# Fitting a nanobody to the acidic helices and glycine loop of YhbY

The target is YhbY, a ribosome assembly RNA-binding protein from Gammaproteobacteria; the sequence here may be one domain of it. The binder is a nanobody of 124 residues. Both chains are numbered sequentially from their first residue.

Target sequence: MSLQARERRNLRRVGHHLDPVVTIGDGGVSDGVIAETNRALKDHELIKVRLPAVEREDRRALADALCAACRAELVQSIGRIVLIYRAAAEPDPNKSNVLRHQLAR

Starting nanobody: QVQLVESGGGLVQAGDSLTLSCAASGRTAIILTMGWFRQHPGKEREFVASIKVSSGKTYYADSVKGRFTISRDDVKNMVYLQMNSLKPEDTAVYYCAAAHNPLRYDSPESYDYWGQGTQVTVSS

Structure prediction before any mutation:
């Protein structure tokens, strides 16, 4: 099941000011990176990941591999930053970037 | 985890051709580079060929350029090494390797998963 266009636009808006919380380094999509990303997605649902300084094609390959491993959606890619999303089964209202944005009124 | 299994090794004569195969299984979606290395008796593993999964770009050691061709079947998660015009100097154990990064392609330290190896012997 993939995100609809309206959902993607909303997630991009929510994610605009987020700081990256995961960095892919020289090891690529290692077990450690996958575990860290899964924990961050469970907590926050919407996160930014910093990619290494490599060619655009290789950055996209890393992002796609990470999303496949974490069952996440690639929402946006700008330069070396990707915004990825996975809905949590029981999102934490104190940690979810999606719920925190919805509750900010 | 990723598992790699090589096949296709054997004894051939100089000038012959041989195709090595490597089957990848497990968490294959994270494989971004696949390659072949070889190890002569008593020596370190040396780079033979590699392929980036996403782009299909290939890289070869100078000693095998023009004679060896690496290719990949995306659907089957197979990588092949077609070895033509074999020389006695090509005699080695050949190892399939895979990496979950696209950064370096010719260094054994950059590869995260390794097969058991398959012997290729080229007699004169």
């Amino acid at each position: 099941m993939s995100l609809q266009a309206r959902e993607r636009r909303n997630l991009r808006r929510v994610g605009h000011h987020l700081d990256p919380v995961v960095t892919i380094g020289d090891g690529g999509v290692s077990d450690g990176v996958i575990a860290e990303t899964n924990r961050a997605l469970k907590d926050h649902e919407l996160i930014k990941v910093r990619l290494p300084a490599v060619e655009r094609e290789d950055r996209r390959a890393l992002a796609d591999a990470l999303c496949a491993a974490c069952r996440a959606e690639l929402v946006q890619s700008i330069g070396r930053i990707v915004l990825i999303y996975r809905a949590a089964a029981e999102p934490d209202p104190n940690k979810s970037n999606v719920l925190r944005h919805q509750l900010a009124r | 985890q990723v598992q790699l299994v090589e096949s296709g090794g054997g004894l051939v004569q100089a000038g012959d051709s041989l195709t090595l195969s490597c089957a990848a299984s497990g968490r294959t979606a994270i494989i971004l580079t696949m390659g072949w290395f070889r190890q002569h008796p008593g020596k370190e593993r040396e780079f033979v060929a590699s392929i980036k999964v996403s782009s299909g770009k290939t890289y070869y050691a100078d000693s095998v350029k023009g004679r060896f061709t690496i290719s990949r079947d995306d659907v089957k998660n197979m990588v092949y090494l077609q070895m033509n015009s074999l020389k006695p100097e090509d005699t080695a154990v050949y190892y399939c390797a895979a990496a979950h990064n696209p950064l370096r392609y010719d260094s054994p330290e950059s590869y995260d998963y390794w097969g058991q190896g398959t012997q290729v012997t080229v007699s004169s």

The site combines a loop, Asp26 to Ser30, with helical residues that include acidic Asp31, Glu57 and Asp58 and nonpolar Ile34, Ala61, Leu62, Ala65, Ala68 and Ala69. In the starting design, binder Arg27 and Lys52 form salt bridges with target Asp31 and Asp58, while binder Gln1 hydrogen-bonds to Asp31. Binder Leu32 lies against Ala61, Leu62 and Ala65. Binder Ile30 and His100 meet the loop, Pro102 rests on Asp58 and Leu62, and Leu103 touches Val54.

Every structure and binding effect described here was computed, not measured. Each candidate below is built from the current lead and compared with it.

## Lys52→Arg and His100→Asn

Binder Lys52, in CDR2, holds target Asp58 by a salt bridge. Binder His100, in CDR3, packs on target Val29 and Ser30, its side chain hydrogen-bonds to the backbone of Gly27, and its own backbone bonds to that of Val29. With both substitutions, predicted affinity decreases, so the starting design remains the current lead. Arg52 keeps the salt bridge, but Asn100 loses Gly27 and Ser30, and binder Ile30 loses Val29. The smaller Asn100 probably covers less of the loop, though the pair leaves the blame unassigned.

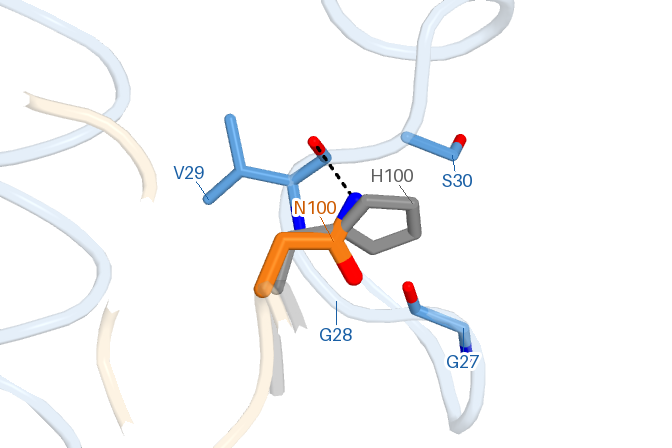
His100→Asn in close-up with target Gly27, Gly28, Val29 and Ser30; the old side chain is gray, the new one orange and the target's residues blue. The close-ups each come from a single predicted structure, whose polar contacts are dashed; the text goes by what most predictions agree on, which may be fewer bonds.

## Leu32→Ile and Leu103→Tyr

Binder Leu32, in CDR1, covers target Ala61, Leu62 and Ala65; binder Leu103, in CDR3, reaches only Val54. Together these substitutions are predicted to boost binding, and the candidate becomes the current lead. Ile32 gives up Ala65, while Tyr103 touches Asp26 and Pro52 as well as Val54. The larger tyrosine side chain may account for the gain, but neither change is tested alone.

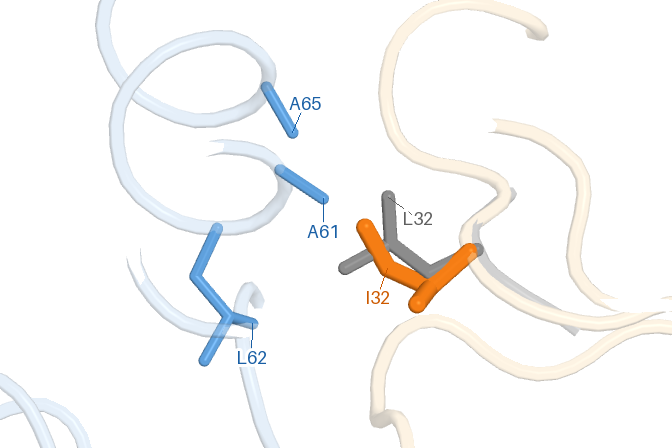
Leu32→Ile in close-up with target Ala61, Leu62 and Ala65.

## Ile30→Asn and Tyr103→Asp

Binder Ile30, in CDR1, packs on target Val29, and Tyr103 on Asp26, Pro52 and Val54. The pair is predicted to be strongly deleterious, and the current lead stands. The model does not settle on a reliable placement, so there are no new contacts to read. One plausible problem is Asp103, which would put a negative charge near target Asp26.

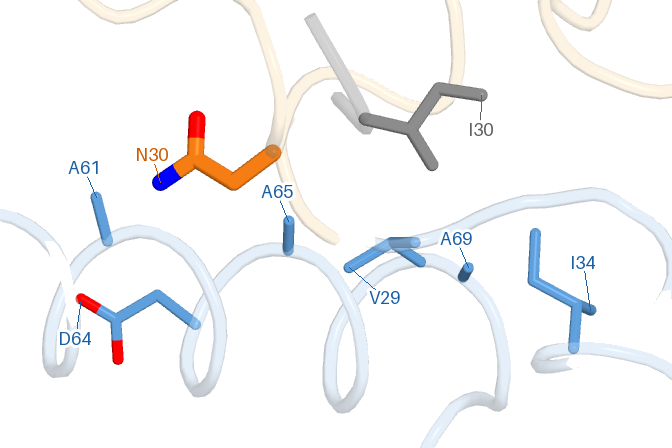
Ile30→Asn in close-up with target Val29, Ile34, Ala61, Asp64, Ala65 and Ala69.

## Ile30→Arg and Tyr103→Phe

The same two binder positions change again, starting from the same contacts with Val29 and with Asp26, Pro52 and Val54. Predicted affinity decreases by a large margin; the current lead is kept. Phe103 retains all three of tyrosine's neighbors. Arg30 gains a salt bridge with target Asp31, a hydrogen bond to the backbone of Val29 and packing on Ile34, and binder Lys57 pairs with Glu55. Meanwhile, binder Arg27 loses its salt bridge with Asp31, and His100 loses Gly27 and Ser30. The new arginine perhaps displaces existing contacts more than it adds to them.

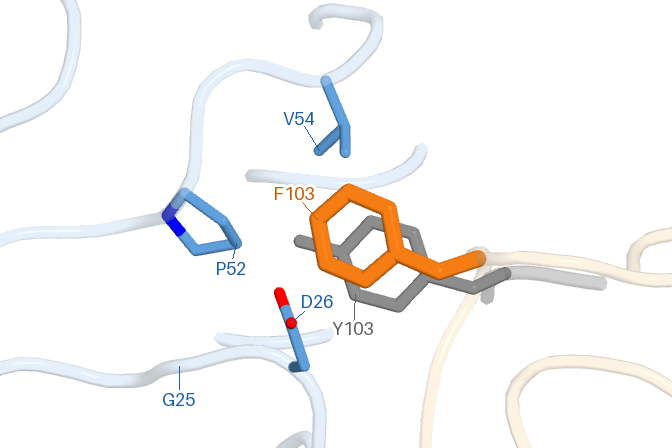
Tyr103→Phe in close-up with target Gly25, Asp26, Pro52 and Val54.

## Ile32→Glu and Ser54→Tyr

Binder Ile32 sits on target Ala61 and Leu62, whereas Ser54, in CDR2, makes only light contact with Glu57 and Ala61. This candidate is predicted to diminish binding severely, leaving the current lead in place. No trustworthy arrangement of the new side chains emerges. Glu32 would set a charged group against a nonpolar surface with acidic residues nearby, a likely but unproven cause.

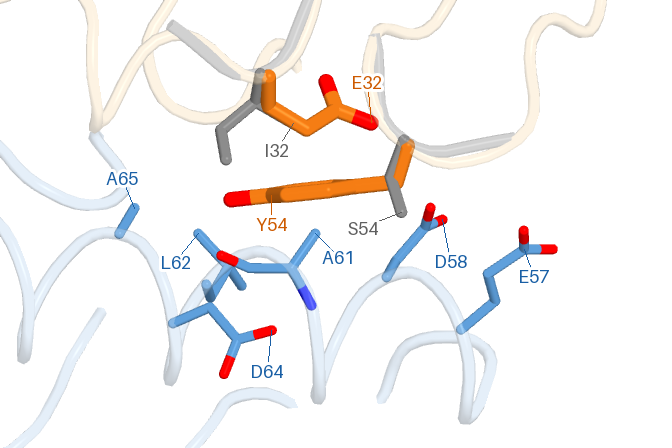
Ile32→Glu and Ser54→Tyr, laid onto the earlier design's pose, with target Glu57, Asp58, Ala61, Leu62, Asp64 and Ala65.

## Ser54→Gly and His100→Lys

Here the lightly placed binder Ser54 changes along with His100, which still engages target Gly27, Val29 and Ser30. The pair is predicted to be neutral, and the current lead does not change. Gly54 remains near Glu57, Asp58 and Ala61. Lys100 has only loose contact with the loop and Leu62, but binder Lys57 gains a salt bridge with Glu55. That added charge pairing may offset the weaker loop contact.

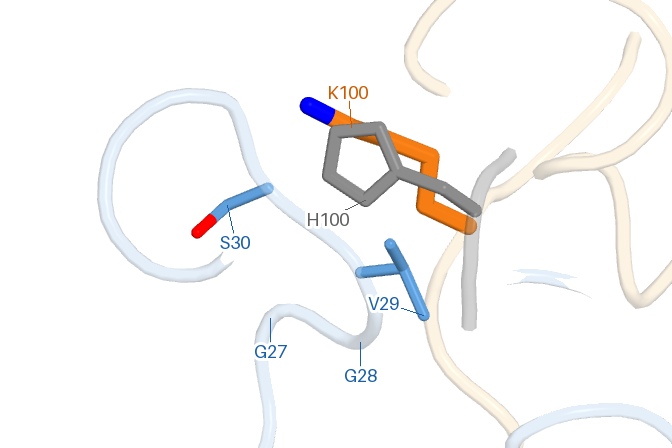
His100→Lys in close-up with target Gly27, Gly28, Val29 and Ser30.

## Ser55→Ala and Pro102→Lys

Binder Ser55, in CDR2, packs on target Glu57, and Pro102 on Asp58 and Leu62. Predicted affinity decreases sharply with this pair, so the current lead remains. The modelled interface is too uncertain to show where either new residue goes. Lys102 could in principle suit Asp58 by charge, so the contacts do not explain the size of the loss.

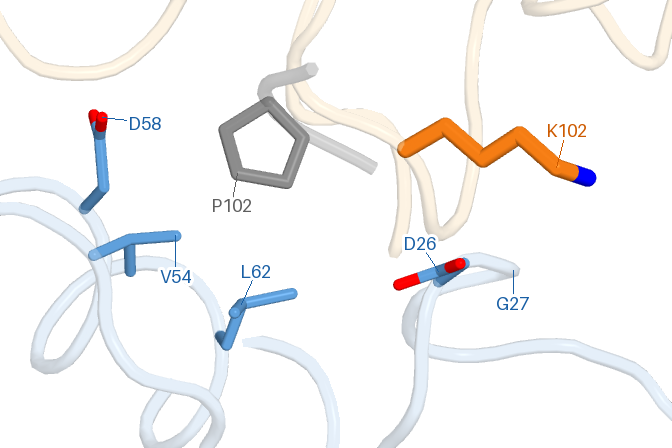
Pro102→Lys, laid onto the earlier design's pose, with target Asp26, Gly27, Val54, Asp58 and Leu62.

## Ala29→Val and Ile32→Leu

Binder Ala29, in CDR1, only grazes target Ala65 and Ala68, while Ile32 covers Ala61 and Leu62. The two substitutions are predicted to be beneficial, and this candidate is the new current lead. Val29 packs on Ala68 and Ala69, and Leu32 recovers Ala65. Binder Ser55 gains a hydrogen bond to Glu57, while Tyr103 loses Pro52. Extra nonpolar contact along the alanine-rich helix is the probable benefit.

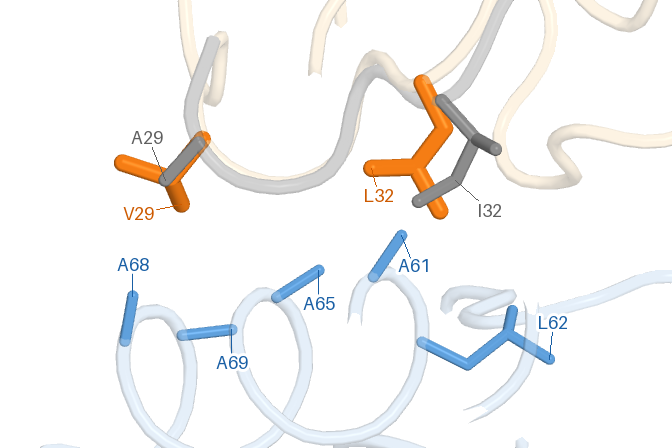
Ile32→Leu and Ala29→Val in close-up with target Ala61, Leu62, Ala65, Ala68 and Ala69.

## Pro102→Phe and Tyr103→Arg

Binder Pro102 packs on target Asp58 and Leu62. Tyr103 now hydrogen-bonds to the backbone of Gly25 and Asp26 and packs on Asp26 and Val54. Changing both is predicted to boost binding, and the result becomes the current lead. Phe102 adds Ala61 to its neighbors, Arg103 keeps only Asp26, and binder Asn101 now packs on Gly27. Leu32 loses Ala65, and Ser55 its bond to Glu57. The larger, aromatic Phe102 may outweigh these losses, although Arg103 could contribute too.

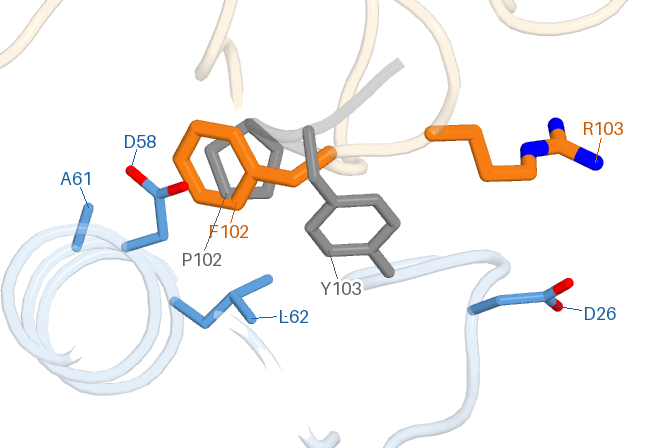
Tyr103→Arg and Pro102→Phe, with the old binder laid onto the new pose, and target Asp26, Asp58, Ala61 and Leu62.

## Val29→Leu and Leu32→Pro

Both residues belong to binder CDR1: Val29 packs on target Ala68 and Ala69, and Leu32 on Ala61 and Leu62. Predicted affinity decreases greatly, and the current lead holds. Neither new residue has a dependable position. Proline is smaller than leucine and may cover the nonpolar patch poorly, but Leu29 is not cleared of blame.

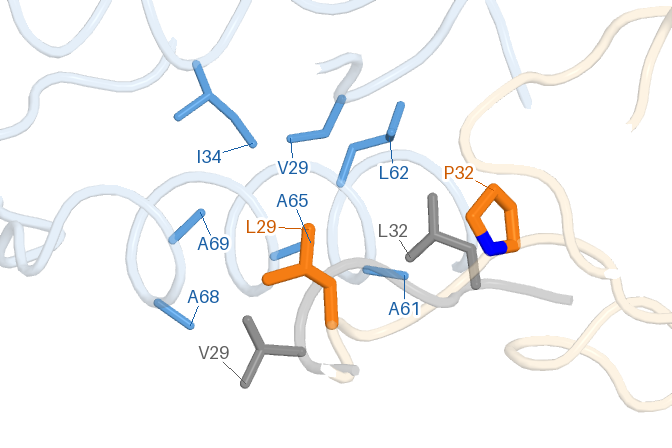
Val29→Leu and Leu32→Pro in close-up with target Val29, Ile34, Ala61, Leu62, Ala65, Ala68 and Ala69.

## Leu32→Pro and Asn101→Asp

Proline again replaces binder Leu32 above target Ala61 and Leu62, this time with a change at Asn101, which packs on Gly27. The candidate is predicted to be highly deleterious, so the current lead is retained. Again, the computed contacts are too unsettled to interpret. Asp101 would bring negative charge close to target Asp26, a possible second fault beside Pro32.

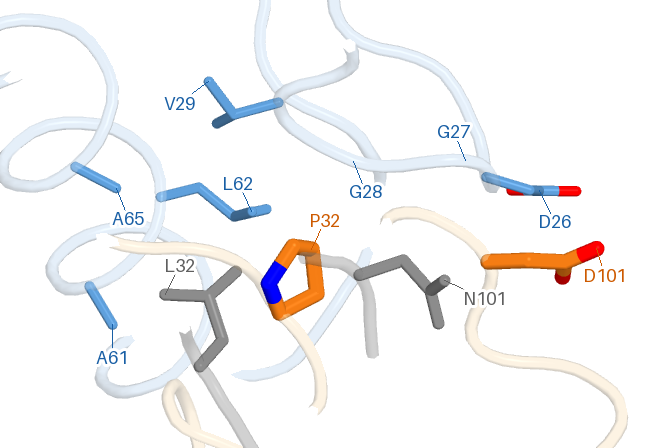
Leu32→Pro and Asn101→Asp in close-up with target Asp26, Gly27, Gly28, Val29, Ala61, Leu62 and Ala65.

## Arg27→Ile and Lys52→Asn

These are the binder's two salt-bridging residues: Arg27 pairs with target Asp31 and packs on Ile34, and Lys52 pairs with Asp58. Replacing both is predicted to diminish binding heavily; the current lead stays put. Ile27 finds no lasting contact, while Asn52 keeps a hydrogen bond to Asp58. Removing two positive charges from an acidic site is the likely cost.

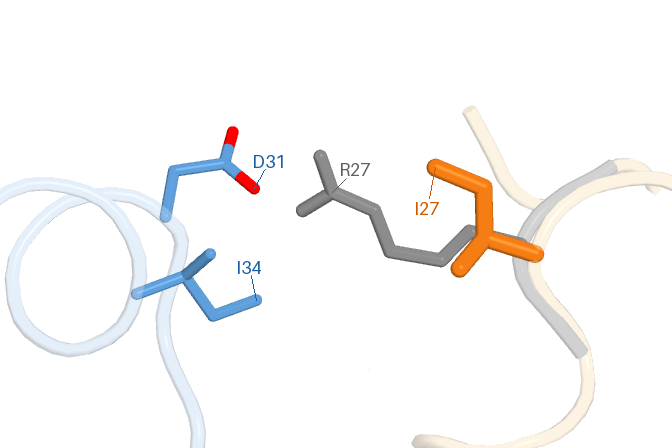
Arg27→Ile in close-up with target Asp31 and Ile34.

## Arg27→Met and Val29→Tyr

Binder Arg27 again starts from Asp31 and Ile34 on the target, and Val29 from Ala68 and Ala69. This time the predicted effect is neutral, and the current lead is unchanged. Met27 has slight contact with Ile34 and no salt bridge, while Tyr29 packs on the same two alanines as valine. The larger Tyr29 may compensate for the lost charge, though the contacts alone cannot show it.

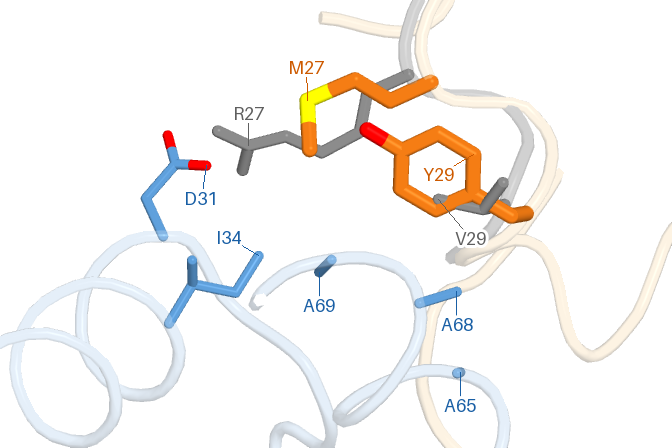
Val29→Tyr and Arg27→Met in close-up with target Asp31, Ile34, Ala65, Ala68 and Ala69.

## His100→Phe and Phe102→Leu

Binder His100 packs on target Val29 and Ser30 and keeps its backbone bond to Val29; Phe102 covers Asp58, Ala61 and Leu62. Predicted affinity decreases by a wide margin, and the current lead survives. Phe100 keeps those contacts and adds Gly27, Leu102 loses only Ala61, and binder Arg103 even gains a salt bridge with Asp26 and a hydrogen bond to its backbone. These contacts do not account for so large a drop.

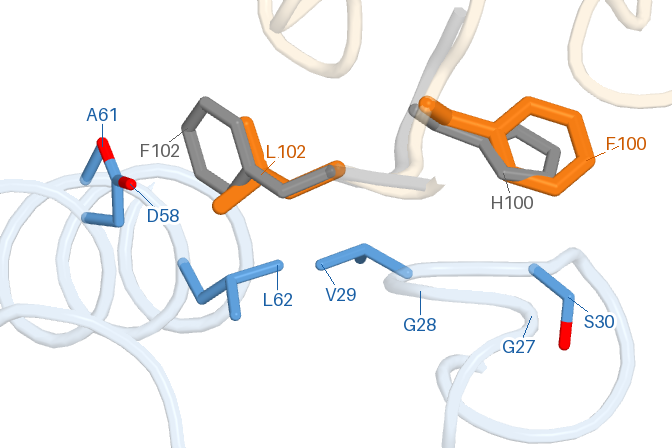
His100→Phe and Phe102→Leu in close-up with target Gly27, Gly28, Val29, Ser30, Asp58, Ala61 and Leu62.

## Leu32→Tyr and Lys52→Arg

Binder Leu32 rests on target Ala61 and Leu62, and Lys52 holds Asp58. The pair is predicted to be severely deleterious, leaving the current lead as it was. Tyr32 touches the same two residues, but the binder's pose shifts. Arg52 only skims Asp58, Arg27 loses Asp31 and Ile34, and Val29 loses Ala68. New contacts from Ser54 to Glu57 and Asp58, and from Ser55 to Glu55, do not make up for this. The bulkier Tyr32 may force the shift.

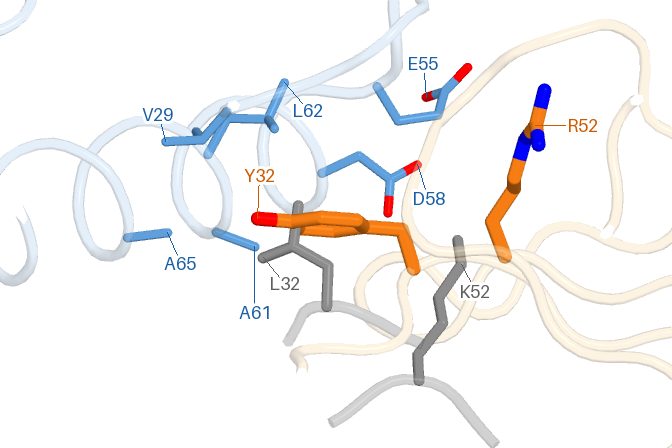
Leu32→Tyr and Lys52→Arg in close-up with target Val29, Glu55, Asp58, Ala61, Leu62 and Ala65.

## His100→Tyr and Arg103→His

Binder His100 still meets target Val29 and Ser30, and Arg103 packs on Asp26. Changing both is predicted to weaken binding greatly, so the current lead is kept. No clear interface is modelled, and the cause stays open. Tyr100 is larger than histidine and may fit the loop badly.

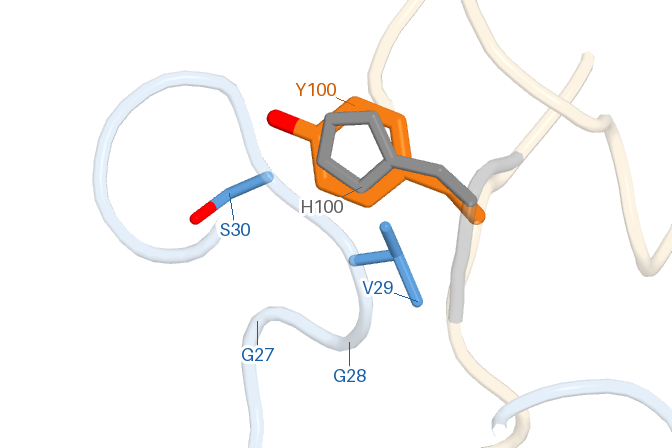
His100→Tyr in close-up with target Gly27, Gly28, Val29 and Ser30.

## The best design

The best candidate is the one that introduced Phe102 and Arg103. Relative to the start it carries Ala29→Val, Pro102→Phe and Leu103→Arg, with Leu32 restored, and its predicted affinity is far higher.

Final nanobody: QVQLVESGGGLVQAGDSLTLSCAASGRTVIILTMGWFRQHPGKEREFVASIKVSSGKTYYADSVKGRFTISRDDVKNMVYLQMNSLKPEDTAVYYCAAAHNFRRYDSPESYDYWGQGTQVTVSS

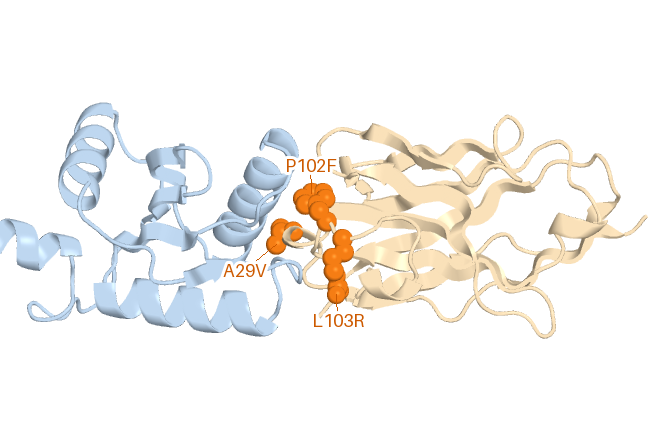
The whole final complex, with the target pale blue, the binder pale orange and the side chains that differ from the start shown as orange spheres.

## What this target wants from a binder

The predictions favor a nonpolar core flanked by positive charge. At binder position 32, leucine or isoleucine suits target Ala61 and Leu62; glutamate, proline and tyrosine all appear in candidates with large predicted losses. Position 29 favors valine over alanine beside Ala68 and Ala69. Tyrosine is tolerated there alongside Met27, while leucine is seen only together with Pro32. Phenylalanine at 102 looks best over Asp58, Ala61 and Leu62, with lysine and leucine both in poor pairs.

Lys52 is worth keeping opposite Asp58, since every pair that replaces it is predicted to do worse, even with arginine. Arg27 pairs with Asp31, but the neutral result with methionine suggests it is not indispensable. At 103, tyrosine and then arginine accompany gains near Asp26.

Against the loop, His100 is a sensible default: lysine is neutral in its pair, asparagine is in a worse one, and phenylalanine and tyrosine are in much worse ones. Ile30 also merits keeping, as both pairs that change it fare badly. Above all, avoid adding acids to the binder face. Glu32, Asp101 and Asp103 each accompany a large predicted loss, in keeping with the target's own negative charge. Because every candidate changes two residues at once, these remain preferences to test singly, not settled rules.